# Tuning a minibinder against an EthD family reductase

The starting design is a helical minibinder of 73 residues that lies against an EthD family reductase from a Dehalococcoidia bacterium, mainly through its fourth helix. All structures and binding effects here are computed rather than measured, and may be mistaken.

Target sequence: MVDVPNRGGHRRGATMVKLISLVYRKRGVSDADFYGYWRDTHGPLVARTIPFAKRYVQNHPLQWTGFTYDADGIVEMWFDTEDHVRAYLEWRNTAGARDLKEDEDRFQDFRKTRRFVVREHQFETTGRPWNAGAGLPHGAG

Starting binder sequence: MSELLREKVRRFSRARDAEEARRTAREIVEELFDSVEFDDLVDAIYDAVRAAGIEEVTYQDIYDIAFEVRFSQ

Co-folded model of the target and the binder:
Amino acid sequence: MVDVPNRGGHRRGATMVKLISLVYRKRGVSDADFYGYWRDTHGPLVARTIPFAKRYVQNHPLQWTGFTYDADGIVEMWFDTEDHVRAYLEWRNTAGARDLKEDEDRFQDFRKTRRFVVREHQFETTGRPWNAGAGLPHGAG
Amino acid sequence: MSELLREKVRRFSRARDAEEARRTAREIVEELFDSVEFDDLVDAIYDAVRAAGIEEVTYQDIYDIAFEVRFSQ
């Protein structure tokens, strides 16, 4: 039934699908409490609870002076197929997801949450150099 | 909010429990997902559920219903 892949780690006619969620901190939760809870309490719960996902990753923004980010974090989940994403979304609407969704509500502002279902397109970079000094003639001084 | 959306969410005045509210929410999303912006639809449905006093149904629940319906189309 399932076709044999044409290339090493890739399946012919199939591409992994990723669910991306933009995460926002709930009002009244400090930065330290938000990121600590997310990593140390919520993350393990997600990992042991969600069906179908092959990988779950939390992206915590690096703190740079003078920068603010549009979202407070980004969740990525990988699935083998679009049907697996659909099954996961259906599961979220069952009683089986109640504990997870209650935990999400403890620290996230779901009114701002946005989700994307995407397909990755990966490219090898060449490391092409950029020469910022190319326009400065040597010895002009 | 569109007048059509206002008319549709009046159905929540008759919802008696969370199961009925979730079912009604799903029906409204199925009827309007092509004609109302996603965020407006979710917000209007949630506000109507809250006005009906159904506290068990969260914003997350409405969002999850709407997202599933949209992805299934």
């Amino acid at each position: 039934m399932v076709d044999v892949p044409n290339r090493g780690g890739h399946r012919r006619g199939a591409t992994m699908v990723k669910l991306i969620s933009l995460v926002y901190r709930k009002r009244g939760v400090s930065d330290a409490d938000f990121y600590g809870y997310w990593r140390d309490t919520h993350g393990p719960l997600v990992a042991r609870t969600i069906p179908f996902a092959k990988r779950y990753v939390q992206n915590h923004p690096l703190q740079w002076t003078g920068f603010t980010y549009d979202a407070d974090g980004i969740v990525e989940m990988w699935f083998d197929t679009e049907d697996h994403v659909r099954a996961y979304l259906e599961w979220r609407n069952t009683a089986g997801a109640r504990d997870l969704k209650e935990d999400e509500d403890r620290f996230q502002d779901f009114r701002k949450t946005r989700r994307f279902v995407v397909r990755e397109h990966q490219f090898e970079t060449t490391g092409r150099p950029w020469n910022a000094g190319a326009g400065l003639p040597h010895g002009a001084g | 909010m569109s007048e059509l959306l206002r008319e549709k969410v009046r159905r929540f005045s008759r919802a008696r429990d969370a199961e009925e509210a979730r079912r009604t929410a799903r029906e409204i999303v199925e009827e309007l997902f092509d004609s109302v912006e996603f965020d407006d639809l979710v917000d209007a449905i949630y506000d109507a559920v809250r006005a009906a006093g159904i506290e068990e149904v969260t914003y997350q629940d409405i969002y999850d219903i709407a997202f599933e319906v949209r992805f299934s189309q």

On helix 4, the binder's F67 rests on target L19, L89, R115 and V117, and its F71 on target V85, R86, L89 and V117. Binder D64 forms salt bridges with target R92, K101 and R115, while Y59, Q60, D61, Y63 and E68 line the rest of the contact. From helix 3, binder D39 pairs with target R114, and Y46 lies against target R111.

All substitutions are in the binder. Each mutant is made from, and compared with, the best design so far, called the parent.

1. Y46Q+Y59V+Q60L+E68F is predicted to bind much more weakly. In the parent, both tyrosines lie against target R111, Q60 hydrogen-bonds to the backbone of target K101, and E68 to target N93. The mutant has no reliable docked structure, so its contacts are unknown. Removing aromatic surface and hydrogen-bonding groups together may be too much.

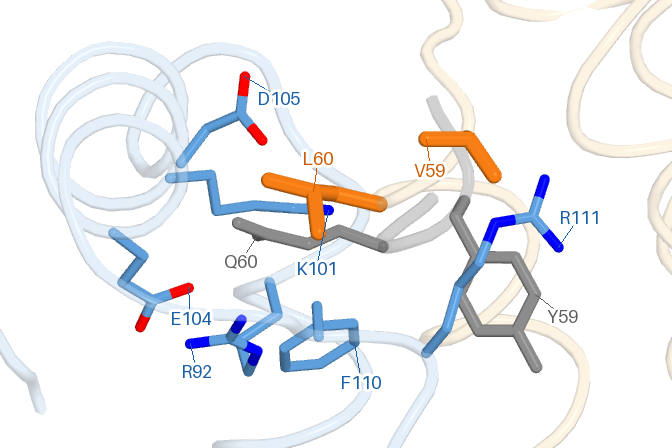
Q60L and Y59V near target K101, F110 and R111, with old side chains gray, new ones orange and target residues blue. Dashes in these pictures mark polar contacts in a single prediction; the description keeps to bonds found in a majority of the models.

2. D39P+F67I+E68N also gives far weaker predicted binding. P39 loses the salt bridge to target R114, and I67 keeps only target L89 from the phenylalanine's broad footprint. N68 hydrogen-bonds to target E90, replacing an unfavorable meeting of like charges, but this apparently cannot offset the losses.

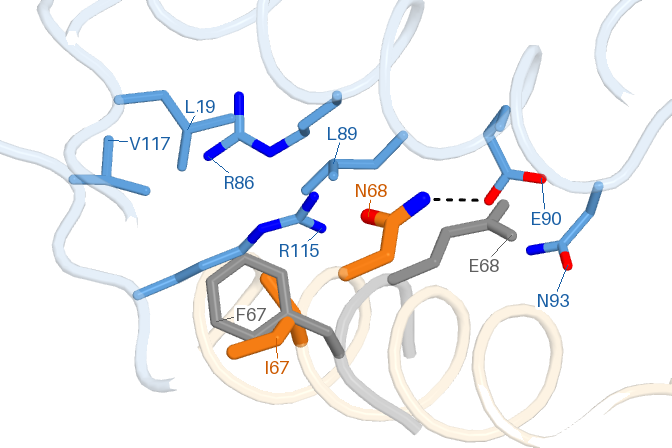
E68N and F67I with target L19, L89, E90, N93, R115 and V117.

3. With D61V+F67L+S72Q, predicted binding weakens sharply. Valine cannot reproduce D61's salt bridge to target K101, and leucine offers less surface than the F67 ring; S72 only grazes target R86. The mutant cannot be placed with confidence, leaving each substitution's share unclear.

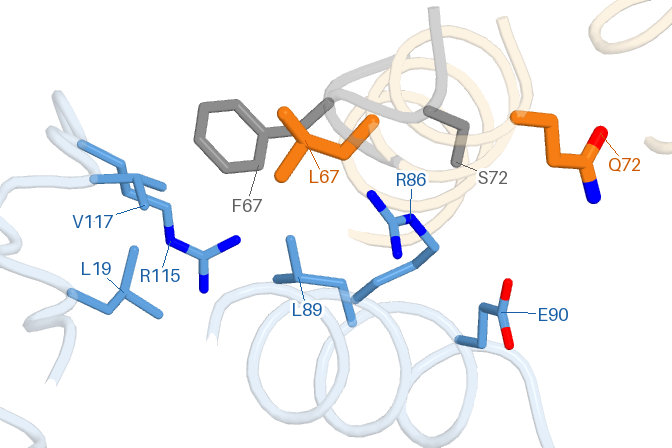
F67L and S72Q with target L19, R86, L89, R115 and V117.

4. D61Q+D64E is predicted to bind far more weakly, and no dependable complex emerges. Glutamine removes the charge facing target K101. Glutamate keeps the charge at 64 but extends it by a methylene group, which may misplace it among target R92, K101 and R115. Even chemically conservative substitutions can be costly in a network of charges.

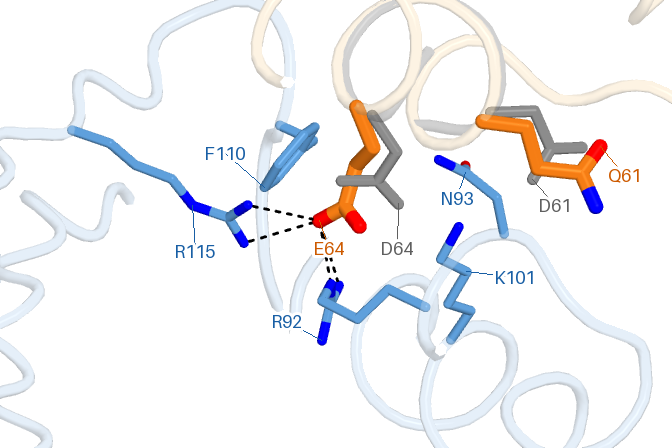
D64E and D61Q with target R92, K101 and R115.

5. R22K+Q60N+F71Y is predicted to bind more tightly and becomes the parent. The shorter amide of N60 trades a hydrogen bond to the target K101 backbone for bonds to target R92 and E104, and still touches target F110. Y71 keeps the phenylalanine's packing, and neither residue at 22 makes a lasting contact. The new hydrogen bonds are a plausible cause, though Q60N is not tested alone.

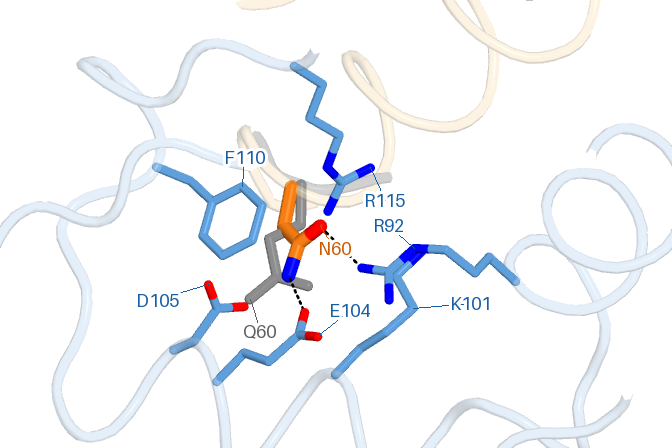
Q60N with target R92, K101, E104 and F110.

6. Predicted binding is weaker for D39I+T58I+Y71F. The isoleucines add packing, I39 on target R114 and I58 on target K101 and D105, but these charged partners are poor matches for hydrocarbon. Meanwhile, F71 loses touch with target V85, and binder N60 loses its bond to target R92. Extra contact need not be an advantage.

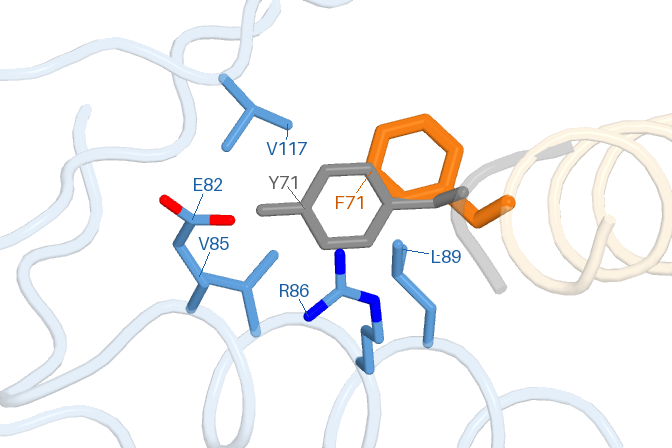
Y71F with target E82, V85, R86, L89 and V117.

7. D61E+Y63A is predicted to bind more weakly. E61 retains a negative charge yet only brushes target K101, losing the salt bridge. A63 gives up the tyrosine's packing and hydrogen bond at target R115, and the bond from binder N60 to target R92 also disappears. Any of these losses could contribute.

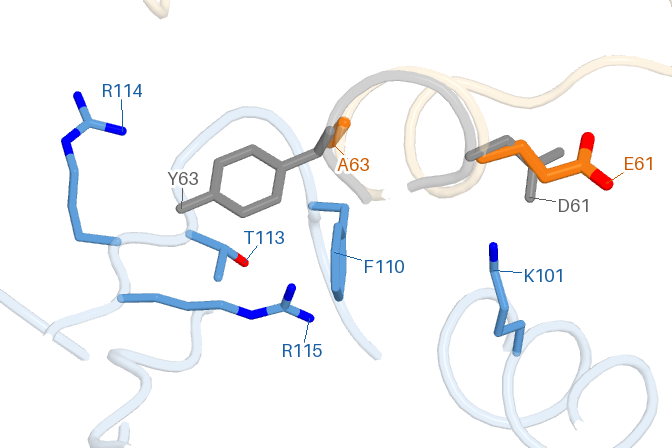
Y63A and D61E with target K101, T113 and R115.

8. For E30L+Y63N, the prediction is tighter binding, and both substitutions are carried forward. Position 30 has no steady contact before or after. N63 gives up the ring's packing but hydrogen-bonds to target R115 through both side chain and backbone. This suggests that a compact polar group can serve here in place of aromatic bulk, although an indirect effect of L30 remains possible.

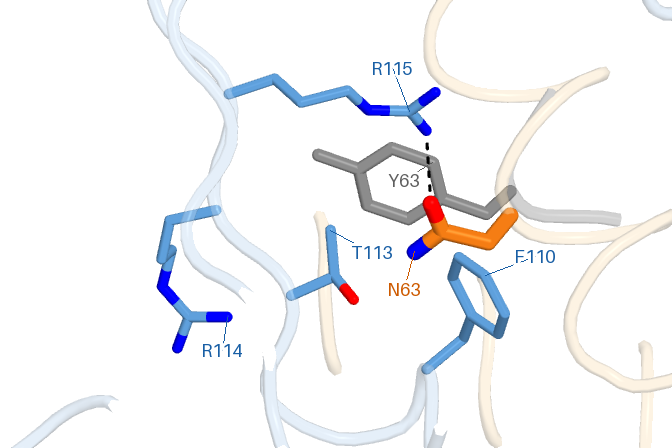
Y63N with target F110, T113, R114 and R115.

9. R26A+D39Q weakens predicted binding. Q39 lies against target R114 and hydrogen-bonds to the target T113 backbone, but lacks the aspartate's salt bridge. A26 loses a glancing contact with target N93. The cost could arise at either position, including through the binder's own structure.

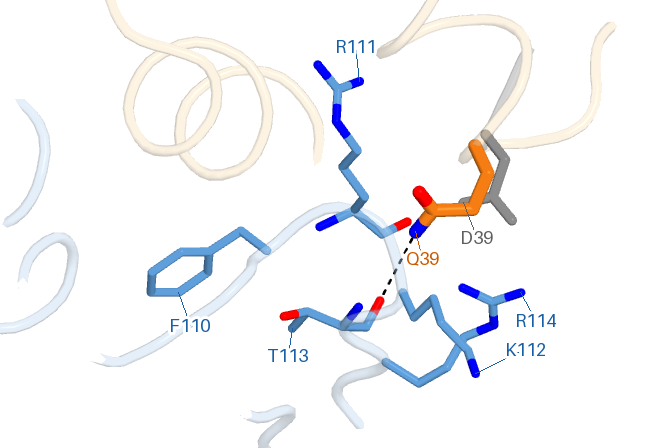
D39Q with target T113 and R114.

10. N60R+D64G+E68G+Y71L is predicted to bind much more weakly, with no trustworthy docking. In this parent, N60 hydrogen-bonds to target E104 and D105, and Y71 to target E82. The mutant replaces both, deletes the D64 carboxylate and adds a positive charge near basic target residues. Its glycines may also destabilize helix 4.

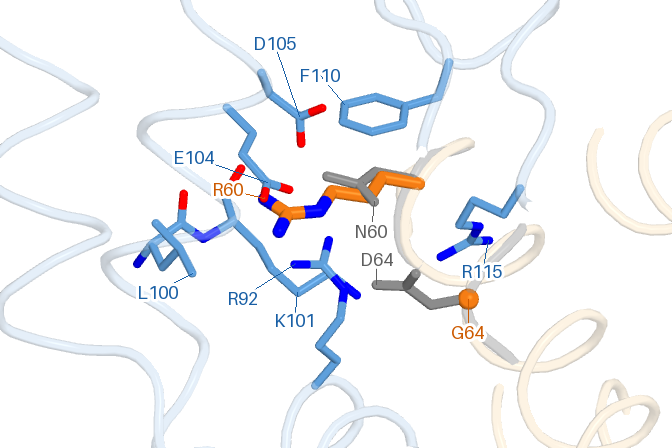
N60R and D64G, laid onto the parent's pose, with target R92, K101, E104, D105 and R115.

11. Y46H+Y59F is predicted to bind more weakly. H46 skims target R111 just as the tyrosine does, and F59 still packs against target F110 and R111. The contacts do not explain the decline.

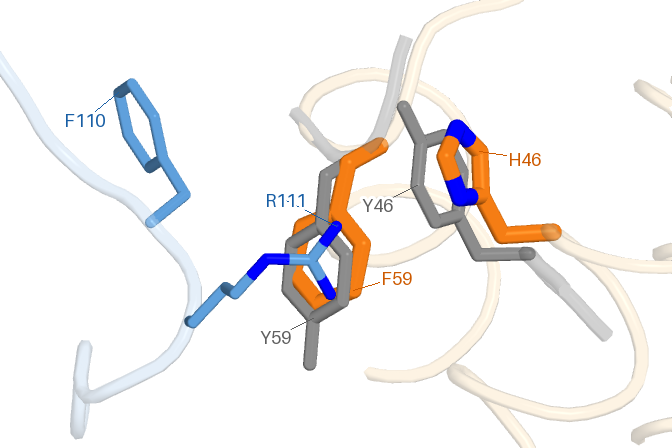
Y59F and Y46H with target F110 and R111.

12. A large drop in predicted binding follows R26A+D39E+N63R. E39 preserves the salt bridge to target R114, and A26 again loses a marginal contact. R63 hydrogen-bonds to the target T113 backbone but brings its positive charge close to target R114 and R115, making repulsion a likely culprit. Binder N60 also loses target D105, and binder F67 loses target L89.

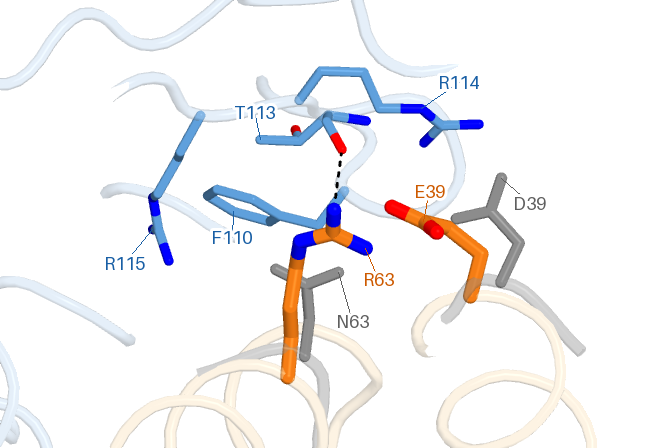
N63R and D39E with target T113, R114 and R115.

13. N60Q+D61M+F67D is predicted to bind far more weakly, and its position on the target is uncertain. It lengthens the amide at 60 and removes the charge that pairs with target K101. Probably more serious, it puts a carboxylate where the F67 ring covers target L89 and V117, nonpolar residues that cannot compensate for stripping water from a charge.

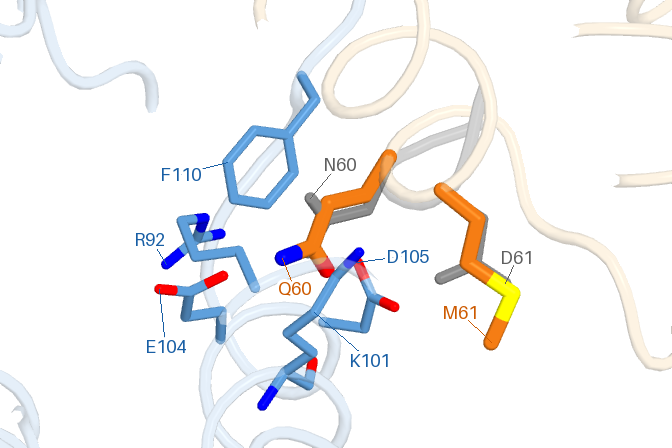
N60Q and D61M, laid onto the parent's pose, with target K101, E104, D105 and F110.

14. Weaker binding is predicted for L30E+A52V+N60Q+Y71F. Positions 30 and 52 stay clear of the target. Q60 hydrogen-bonds to target R92, D105 and the K101 backbone, but no longer to target E104. F71 keeps its packing but lacks the hydroxyl that reaches target E82. Together with mutant 5, this suggests a preference for N60 and Y71 without separating their effects.

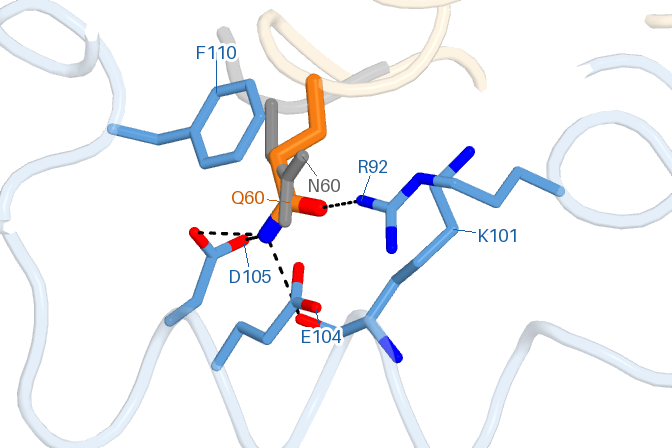
N60Q with target R92, K101, E104 and D105.

15. N60D+F67Y+E68L+Y71N is predicted to bind much more weakly and yields no credible complex. Aspartate at 60 cannot donate the amide's hydrogen bonds and may repel target E104 and D105. Y67 adds a hydroxyl near nonpolar residues, N71 removes a packing ring, and L68 removes a charge beside target E90. Their individual effects cannot be resolved.

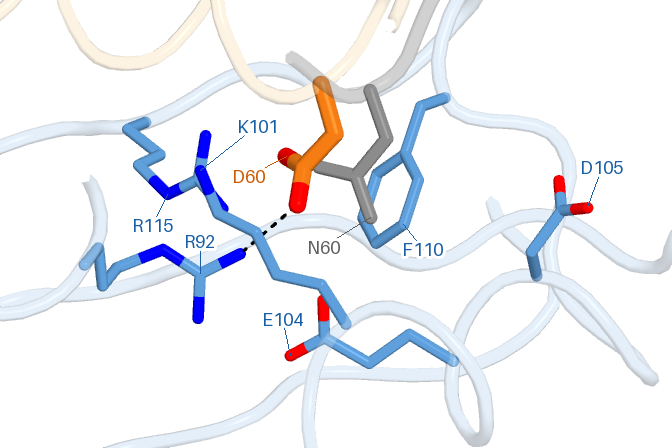
N60D with target R92, K101, E104 and D105.

16. I65K+F67P+E68N sharply weakens predicted binding, again without a reliable arrangement. I65 only grazes target N93, whereas F67 and E68 both lie against target L89. Proline removes the ring at 67 and interrupts backbone hydrogen bonding, so it may distort the main binding helix.

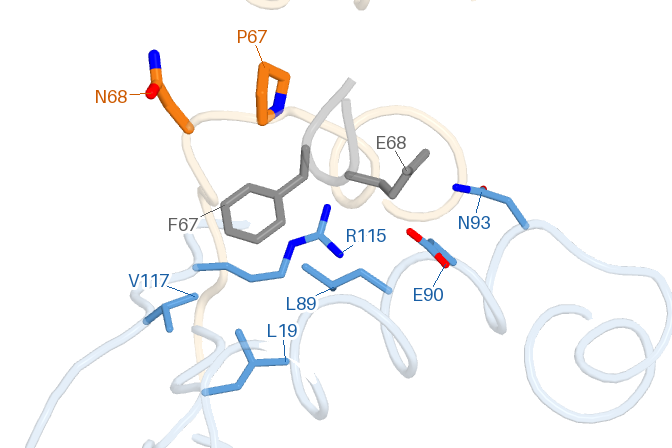
F67P and E68N, laid onto the parent's pose, with target L89, E90, R115 and V117.

17. The D64N+Y71H mutant is predicted to bind more weakly. N64 still hydrogen-bonds to target R92, but the salt bridges are gone. H71 makes only a backbone hydrogen bond to target R86, losing the tyrosine's packing and its link to target E82. Similar shapes apparently do not make up for lost charge and nonpolar surface.

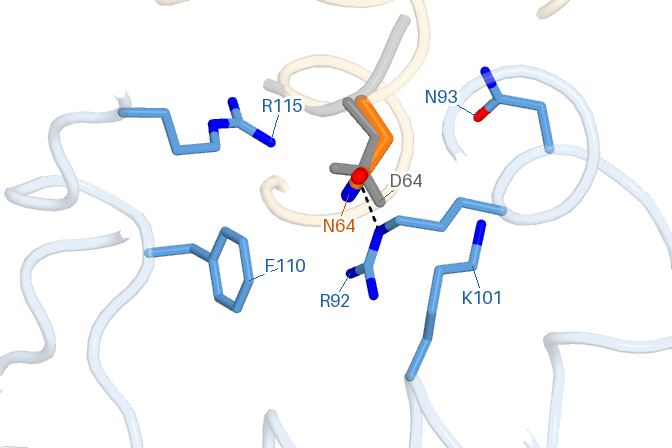
D64N with target R92, N93, K101 and R115.

18. For R26A+T58Y+D64S+Y71H, predicted binding is far weaker, and the docking is unresolved. R26 and T58 are peripheral, just reaching target N93 and D105, respectively. The other substitutions remove the D64 charge and the Y71 ring, as in mutant 17. Serine's shorter reach may deepen the loss, but A26 or the bulky Y58 could too.

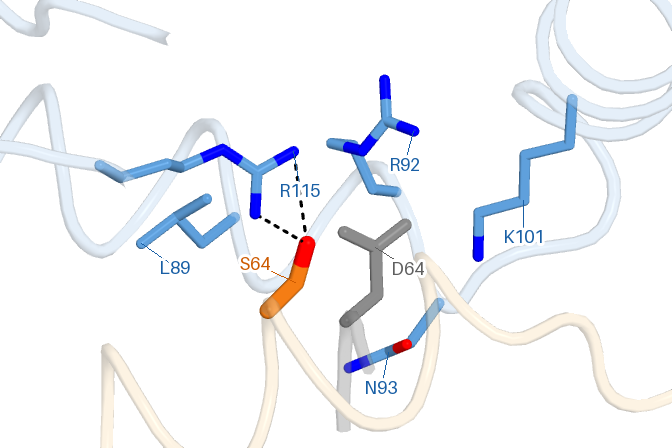
D64S with target R92, K101 and R115.

19. D39Q+Y59M+E68L+S72N is predicted to bind more tightly and is adopted. L68 keeps the packing on target L89 and E90 without placing one acid beside another. N72 turns a marginal contact with target R86 into a hydrogen bond, and M59 preserves the packing on target F110 and R111. Q39 exchanges its salt bridge for hydrogen bonds to target R114 and the R111 backbone. Elsewhere, binder K22 reaches target N93 and binder F38 meets target R114, while Y71 slips off target V85 and L89. D39Q and E68L also occur in mutants 9 and 15, respectively, so the gain belongs to this combination rather than to any demonstrated single cause.

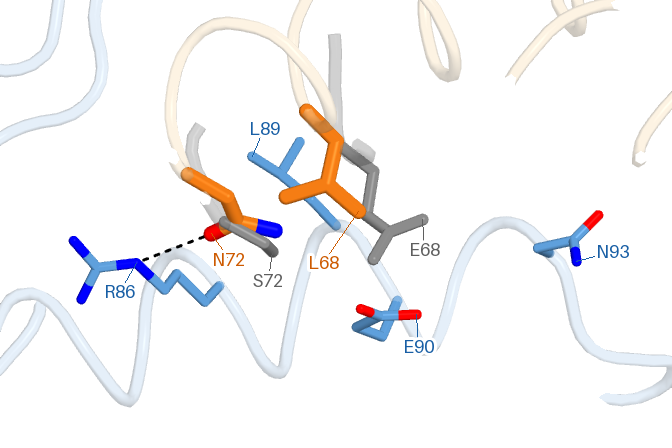
E68L and S72N with target R86, L89, E90 and N93.

Mutant 19 is the best design overall. It carries R22K+E30L+D39Q+Y59M+Q60N+Y63N+E68L+F71Y+S72N and is predicted to bind much more tightly than the starting design, through a confidently modelled interface.

Final binder sequence: MSELLREKVRRFSRARDAEEAKRTAREIVLELFDSVEFQDLVDAIYDAVRAAGIEEVTMNDINDIAFLVRYNQ

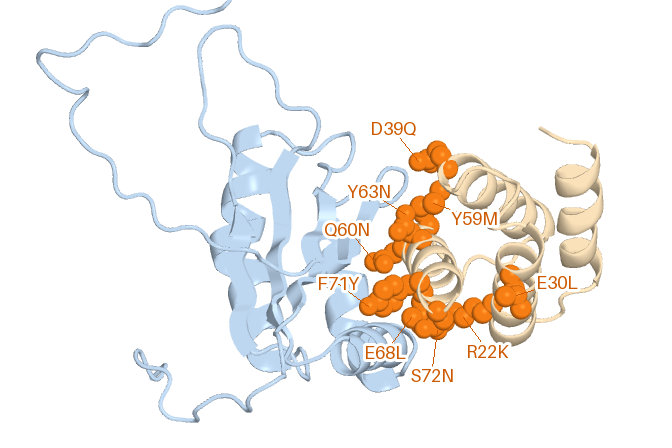
The final complex, with the target pale blue, the binder pale orange and side chains that differ from the start as orange spheres.

For this target, the predictions favor a helix presenting aromatic rings beside short acidic and amide side chains. Binder F67 covers target L89, R115 and V117, and Y71 packs on target R86 and V117 while bonding to E82. Binder D64 engages target R92, K101 and R115, supported by D61 at K101. Every mutant that replaces F67, D64 or D61 fares worse, though always with other substitutions present.

Around this center, the predictions favor asparagine at binder position 60, which can accept a hydrogen bond from target R92 and donate to E104 and D105, and at 63, beside target R115. The best combination also has leucine at 68 against target L89 and E90, methionine at 59 against target F110 and R111, and amides at 39 and 72 facing target R114 and R86.

The predictions argue against positive charge at binder position 63, negative charge at 60 or 67, lengthening or neutralizing the acids at 61 and 64, shrinking the rings at 67 and 71, and putting glycine or proline into the binding helix.